Interviewer: The target is a DUF4143 domain-containing protein from Parachlamydia acanthamoebae: MHTFNLSLNFGKLLENQVYLDLRRQKKEIFYYSTSEGYEIDFITKVREGQFEMIQVVWDKSDPLTFEREERALISAEKELGIKGRMIDYETYLKSFQTF

The starting binder is a nanobody, numbered sequentially along its chain: QVQLVESGGGLVQAGDSLTLSCAASGRTSSIYYMGWFRQHPGKEREFVASIIVSGGGKYYADSVKGRFTISRDDVKNMVYLQMNSLKPEDTAVYYCAAGVSPEPSFDREDFDYWGQGTQVTVSS

In silico complex, binder last:
Amino acid sequence: MHTFNLSLNFGKLLENQVYLDLRRQKKEIFYYSTSEGYEIDFITKVREGQFEMIQVVWDKSDPLTFEREERALISAEKELGIKGRMIDYETYLKSFQTF
Amino acid sequence: QVQLVESGGGLVQAGDSLTLSCAASGRTSSIYYMGWFRQHPGKEREFVASIIVSGGGKYYADSVKGRFTISRDDVKNMVYLQMNSLKPEDTAVYYCAAGVSPEPSFDREDFDYWGQGTQVTVSS
Repeated sequence: MHTFNLSLNFGKLLENQVYLDLRRQKKEIFYYSTSEGYEIDFITKVREGQFEMIQVVWDKSDPLTFEREERALISAEKELGIKGRMIDYETYLKSFQTF
Repeated sequence: QVQLVESGGGLVQAGDSLTLSCAASGRTSSIYYMGWFRQHPGKEREFVASIIVSGGGKYYADSVKGRFTISRDDVKNMVYLQMNSLKPEDTAVYYCAAGVSPEPSFDREDFDYWGQGTQVTVSS
């Protein structure tokens, strides 16, 4: 326990967990900011010359947050020509399990 | 032919900020992206950040996310790397690079033009 944060941010915690799982899988991790200012949480290499974008959202049922993150991903897909996906808590358990 | 000239390197203390600049000249209309690599002593050049010339999308390596910001002045053909919260492990020769391929790339062999490099040294 190195640092305490008196406020909780579940979205940030999930993002950190996805980050750690990508690192554990030894994936190269990159970050992208679109020309419109949308931030994509992660870009990883799927295979040589092929990348995917990963956008983390804690709760898909929050429509304002989901629509913003979806719009960011769609914008980035058009700019880069690479495929993206959304990860929430339930998707994370299926895709990036640790132990 | 494109020429790249870096400036702004130097010696700073951990926690300091530094701005690197890169001026592009020559046939700059062929450039799709510009960026920065760095070379630690005894290591190969590694990707730091790049910016897409058209549109301005930006890429960052994991090791610099949240600390470094790349930006471009379209009129002057200048690219900047704002480096905040510098750490001793950021000590390296920083190279400006430019690529003419339309595909995004993070690998050094995909960049076609290189500057001579500028030394950044961060003391603890």

Where do they meet?

Designer: Every structure and binding outcome here is a computed prediction, with nothing measured experimentally. Binder Lys58 and Tyr60 form backbone hydrogen bonds with a target strand, at Ser33 and Tyr31. Binder Tyr59, in CDR2, and Phe106, in CDR3, cover hydrophobic side chains. From the framework, Phe47 meets target Phe30, Lys65 meets target Tyr31, and Asp62 hydrogen-bonds to target Tyr19 and Tyr31 and pairs with target Arg23.

Interviewer: The first round makes G55N and G57E in CDR2. Gly55 grazes target Ser35, while Gly57 skims target Tyr32 through Ser35. Does that hurt or help?

Designer: It hurts predicted binding. No reliable pose emerges, so the cause is unclear.

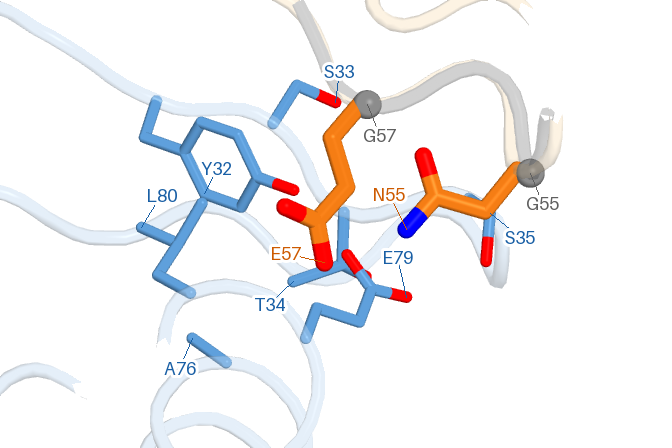
G55N and G57E overlaid on the earlier pose near target Tyr32 and Ser35, with old side chains gray, new ones orange and target residues blue. Throughout, dashed lines are the polar contacts of just the one model drawn; only those that persist from model to model count as bonds in the text.

Interviewer: Binder Tyr59 rests against target Tyr32, Ile43 and Leu80. Should we expect improvement from G57T with Y59N?

Designer: No, expect a decline. The pose is uncertain, but small, polar asparagine probably replaces the ring poorly.

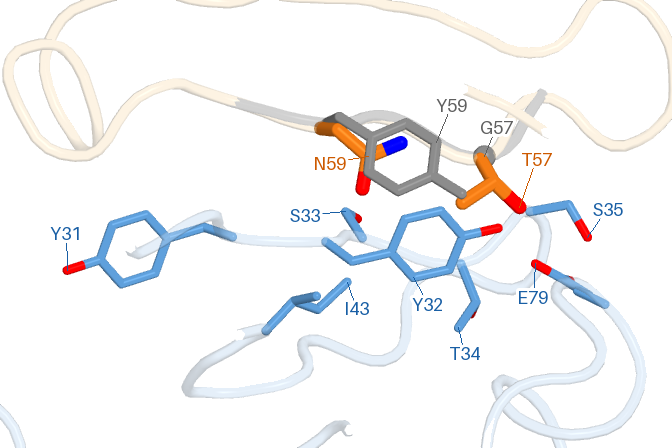
G57T and Y59N overlaid on the earlier pose near target Tyr32 and Ile43.

Interviewer: Ile52, in CDR2, brushes target Tyr32 and Leu80. What is your estimate for I52V?

Designer: Binding is preserved, by this estimate, though the pose is unsettled. The lost methyl group may contribute little. The starting design stays.

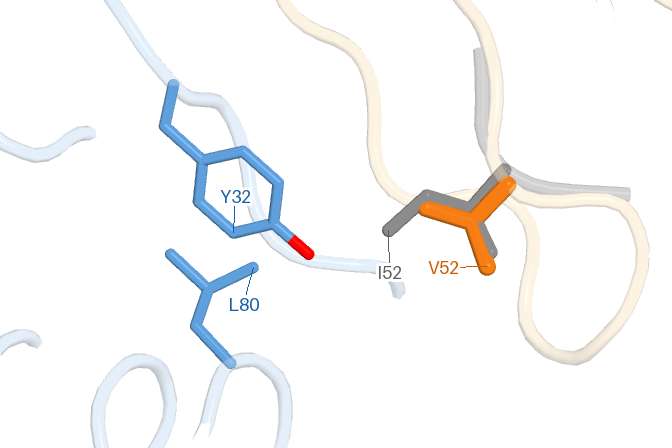
I52V beside target Tyr32 and Leu80.

Interviewer: Binder Phe106 lies against target Phe30 and Phe51. Briefly, G57Q with F106V?

Designer: Predicted binding is impaired, with no dependable pose. Valine may be too short to span both target rings.

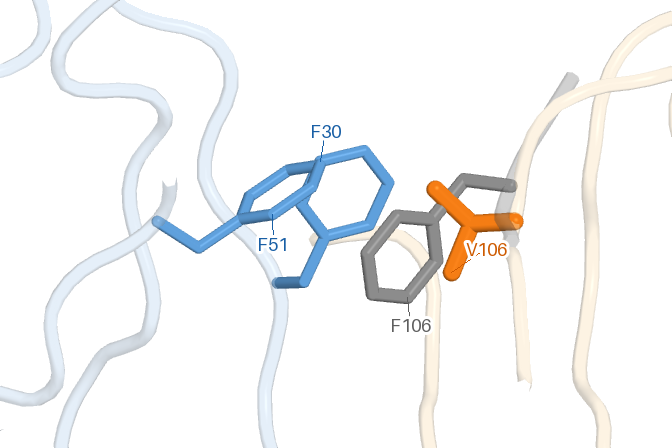
F106V overlaid on the earlier pose near target Phe30 and Phe51.

Interviewer: How does F106S alone, at that same aromatic contact, compare with the best design so far?

Designer: Its predicted affinity falls short. Its contacts are unresolved, but this single mutation suggests that the ring matters, probably by burying nonpolar surface.

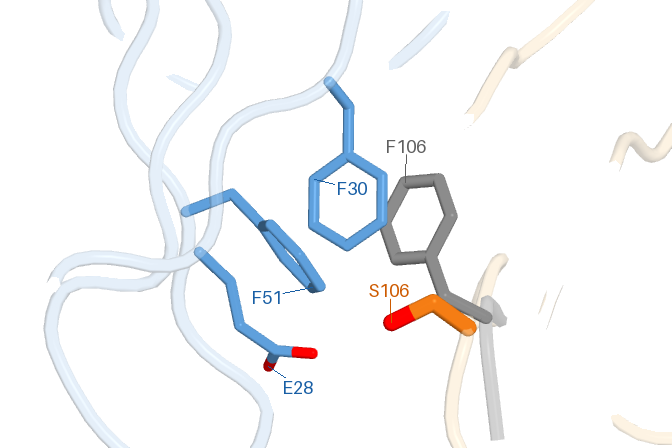
F106S beside target Phe30 and Phe51.

Interviewer: Gly56, in CDR2, just reaches target Ser35. Does G56H with F106T do anything?

Designer: Yes, it weakens modelled binding and leaves the placement uncertain. Losing the ring again could explain it, though histidine may contribute.

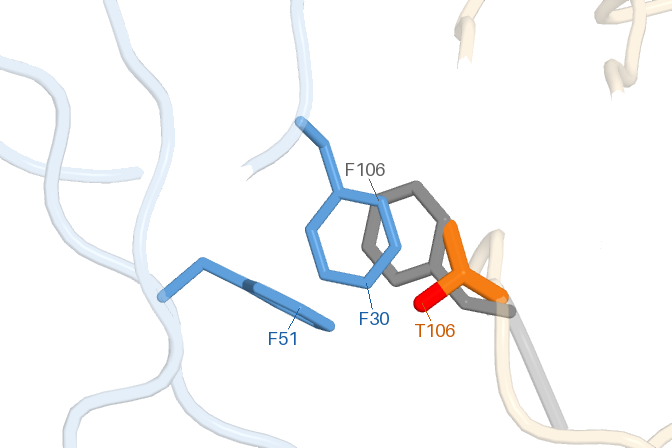
F106T beside target Phe30 and Phe51.

Interviewer: Neither Tyr33 in CDR1 nor Pro104 in CDR3 touches the target consistently. Do Y33R and P104I hurt or help?

Designer: They help greatly in the prediction, and both are carried forward. Binder Ile104 now nestles against target Phe51, Leu80 and Ile82, while binder Arg33 has no lasting contact. Isoleucine plausibly extends the hydrophobic interface, since binder Phe106 and Tyr59 already touch parts of that patch. The mutations come together, however, so neither earns sole credit.

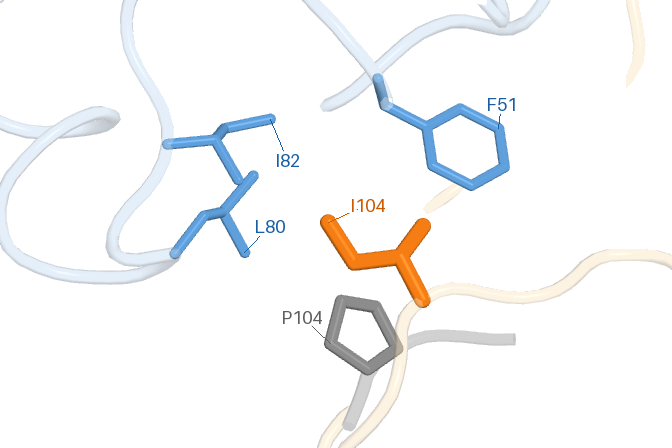
P104I beside target Phe51, Leu80 and Ile82.

Interviewer: Y59H and I104M change two residues touching target Leu80. Should we expect improvement?

Designer: No, expect a steep decline, without a trustworthy pose. Histidine is smaller than tyrosine and methionine more flexible than isoleucine, so either could loosen the packing.

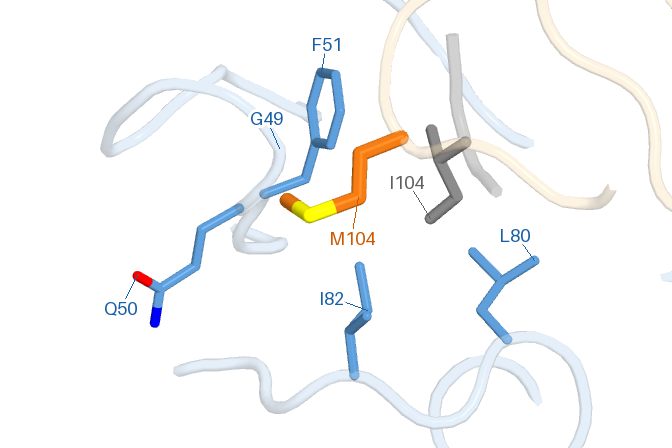
I104M overlaid on the earlier pose near target Phe51, Leu80 and Ile82.

Interviewer: And your estimate for I104L alone, on that hydrophobic patch?

Designer: It weakens binding, by this estimate. Leucine keeps target Phe51 but loses Leu80 and Ile82. Leucine and isoleucine are isomers, so the position of the branch appears to matter beyond hydrophobicity.

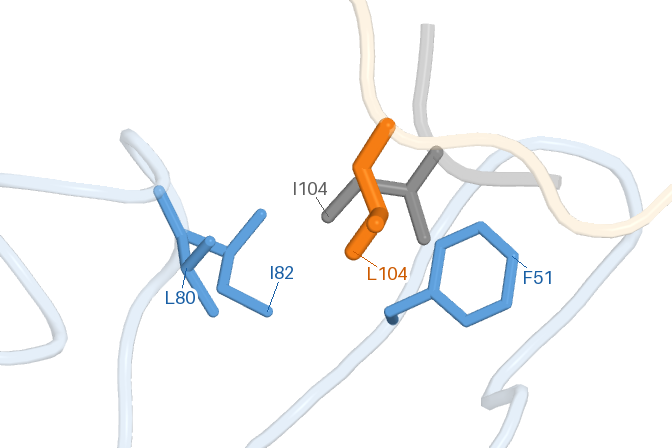
I104L beside target Phe51, Leu80 and Ile82.

Interviewer: Briefly, G56L by target Ser35, with F106Y at the two target phenylalanines?

Designer: Predicted binding is badly impaired, and no clear pose forms. The added hydroxyl may suit those nonpolar rings poorly, or leucine may disturb CDR2.

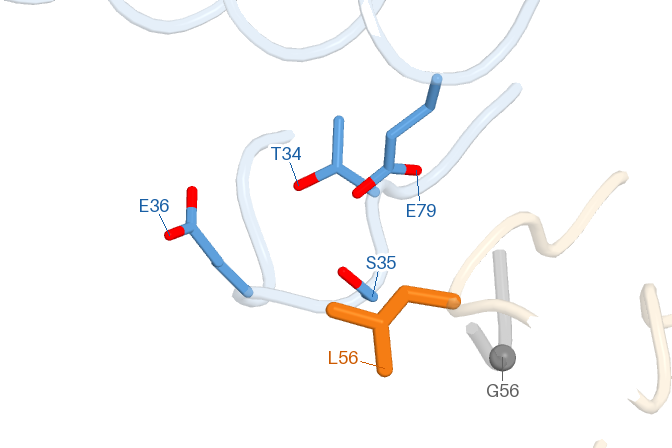
G56L overlaid on the earlier pose near target Ser35 and Glu79.

Interviewer: Binder Gly57 now also skims target Glu79, and binder Tyr59 keeps its partners. How does G57Y with Y59I compare?

Designer: It falls far short of the best design so far in predicted affinity. Without a credible pose, I can only suspect crowding at binder position 57 or the missing ring at 59.

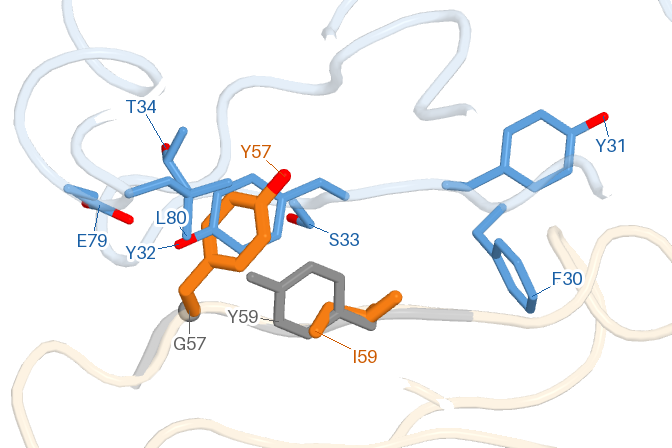
G57Y and Y59I overlaid on the earlier pose near target Tyr32, Glu79 and Leu80.

Interviewer: Does G57R at that glycine, with I104D at the hydrophobic patch, do anything?

Designer: Yes, it sharply weakens computed binding. The contacts are uncertain, but burying aspartate's charge among nonpolar side chains would probably be costly.

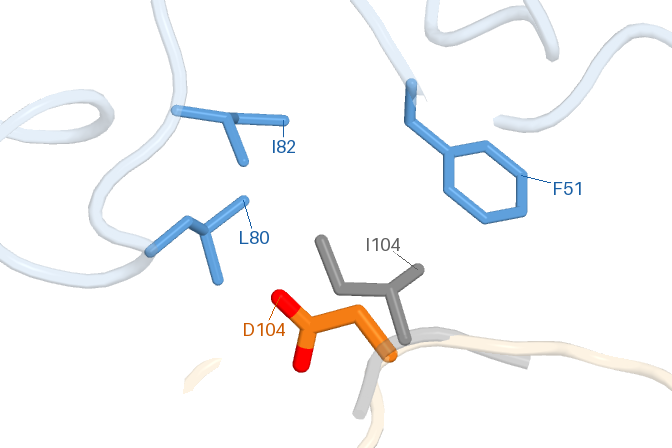
I104D overlaid on the earlier pose near target Phe51, Leu80 and Ile82.

Interviewer: Does G55S alone, where glycine grazes target Ser35, hurt or help?

Designer: It hurts predicted binding. Serine keeps the same faint contact, and binder Asp107 no longer sits near the like-charged target Glu48. That should be welcome, so the contacts don't explain the decline.

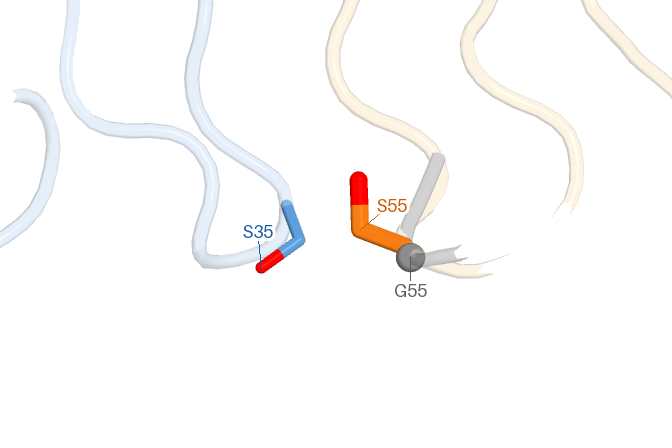
G55S beside target Ser35.

Interviewer: Arg108 and Glu109, in CDR3, have no persistent target partners. Should R108Y with E109R improve things?

Designer: Yes, improvement is expected, and both join the best design so far. Neither new residue holds a target contact, but binder Asp107 is no longer close to target Glu48. Reduced repulsion might help, although G55S has the same relief and fares worse, so the cause remains open.

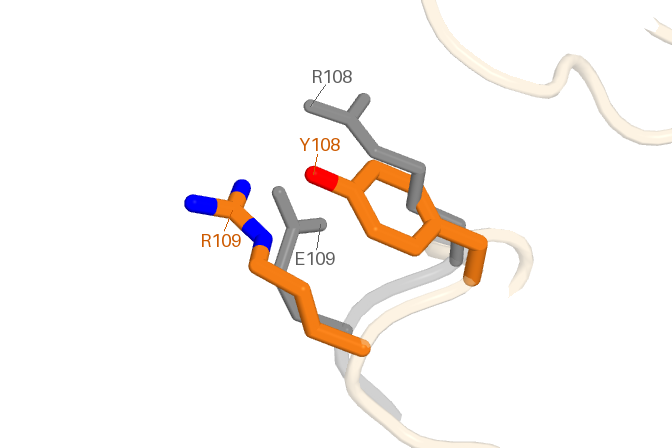
R108Y and E109R, with no target residue close enough to draw.

Interviewer: What is your estimate for Y59F, where tyrosine meets target Tyr32, Ile43 and Leu80?

Designer: It strengthens binding, by this estimate, and is kept. Phenylalanine retains those partners, and binder Ile104 regains packing against target Leu80, which had slipped in the preceding design. This largely nonpolar spot seems to prefer the ring without its hydroxyl.

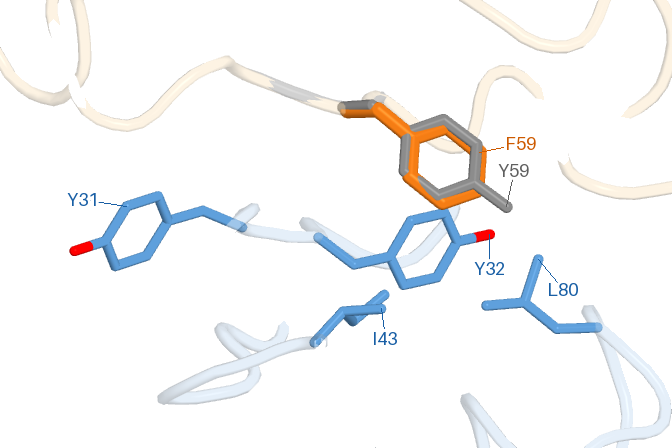
Y59F beside target Tyr32, Ile43 and Leu80.

Interviewer: Binder Lys58 bonds through its backbone to target Ser33, and binder Phe106 covers target Phe30 and Phe51. Briefly, K58F with F106L?

Designer: Predicted binding is impaired. Yet those contacts persist, binder Phe58 adds packing against target Ser33, and binder Gly55 gains a backbone hydrogen bond to target Ser35. The contacts don't explain the loss, though leucine may be a poor substitute for an aromatic ring.

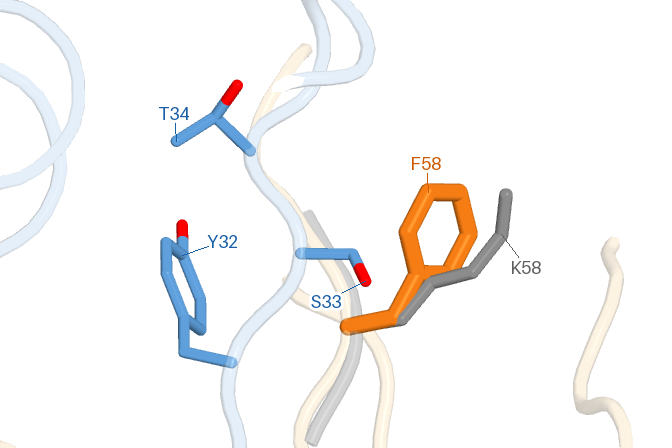
K58F beside target Tyr32, Ser33 and Thr34.

Interviewer: How does G57V, beside the target strand, with F106W, at that phenylalanine pair, compare?

Designer: Its modelled affinity falls far short, with no convincing pose. Either larger side chain could crowd the interface.

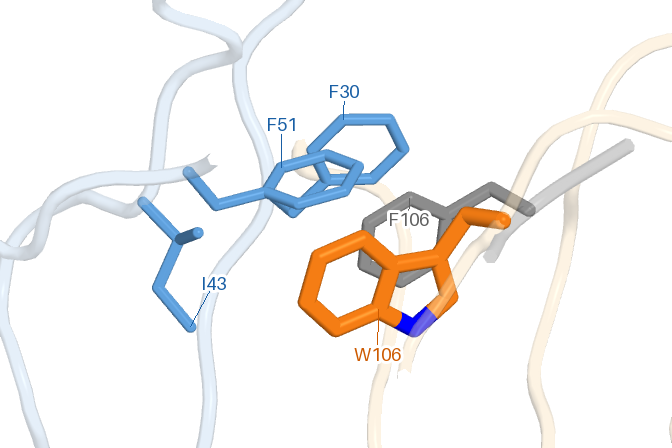
F106W beside target Phe30, Ile43 and Phe51.

Interviewer: Binder Gly56 brushes target Ser35, and binder Phe59 covers target Tyr32, Ile43 and Leu80. Does G56L with F59V do anything?

Designer: Yes, it greatly weakens predicted binding. Valine retains only target Tyr32, while leucine grazes target Ser33 and Ser35. Binder Asp62 gains a backbone hydrogen bond with target Ile29, and binder Phe106 reaches target Ile43, apparently without compensating. I suspect the lost ring, though G56L also appears in an earlier steep decline.

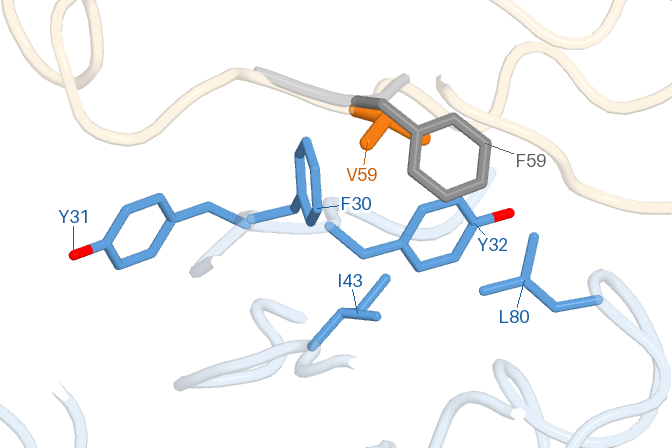
F59V beside target Tyr32, Ile43 and Leu80.

Interviewer: Does G55L, at the light contact with target Ser35, hurt or help?

Designer: Neither, in the prediction, so it isn't kept. Leucine leans against target Glu79. That contact might offset a cost of replacing glycine, which serine leaves unpaid.

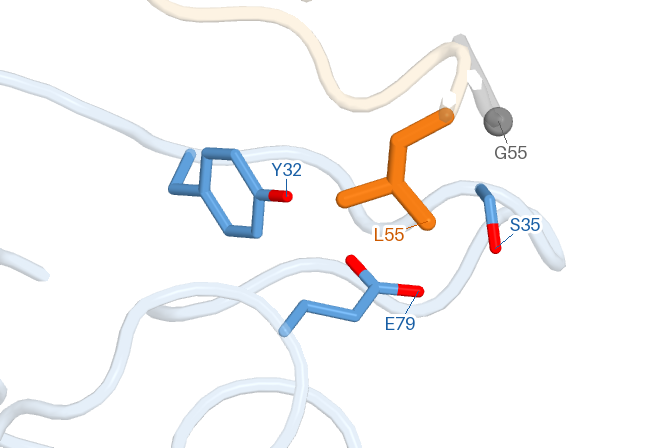
G55L beside target Tyr32, Ser35 and Glu79.

Interviewer: Which design is best overall?

Designer: The one carrying Y33R, Y59F, P104I, R108Y and E109R, predicted to bind far better than the start through a confidently modelled interface: QVQLVESGGGLVQAGDSLTLSCAASGRTSSIYRMGWFRQHPGKEREFVASIIVSGGGKFYADSVKGRFTISRDDVKNMVYLQMNSLKPEDTAVYYCAAGVSPEISFDYRDFDYWGQGTQVTVSS

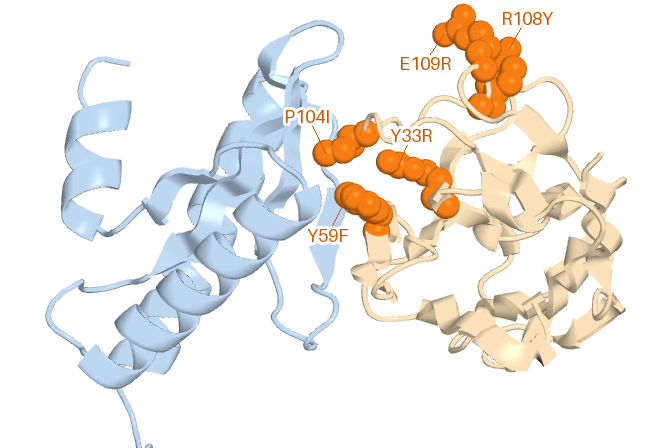
The final complex, with the target pale blue, the binder pale orange and the mutated side chains as orange spheres.

Interviewer: What does this target want from a binder?

Designer: The predictions favor backbone pairing with its strand through binder Lys58 and Tyr60, supported by framework Phe47, Asp62 and Lys65, alongside closely fitted hydrophobic side chains. That means binder Phe59 against target Tyr32, Ile43 and Leu80, binder Ile104 against target Phe51, Leu80 and Ile82, and binder Phe106 against target Phe30 and Phe51. Binder Arg33, Tyr108 and Arg109 accompany gains, but their roles are unexplained.

On the binder, the predictions disfavor leucine at 104 and serine at 106. Paired mutations also argue, less directly, against smaller residues at 59, charge at 104, other replacements at 106, and side chains at Gly56 or Gly57. Position 55 tolerates leucine, but nothing tried there improves on glycine.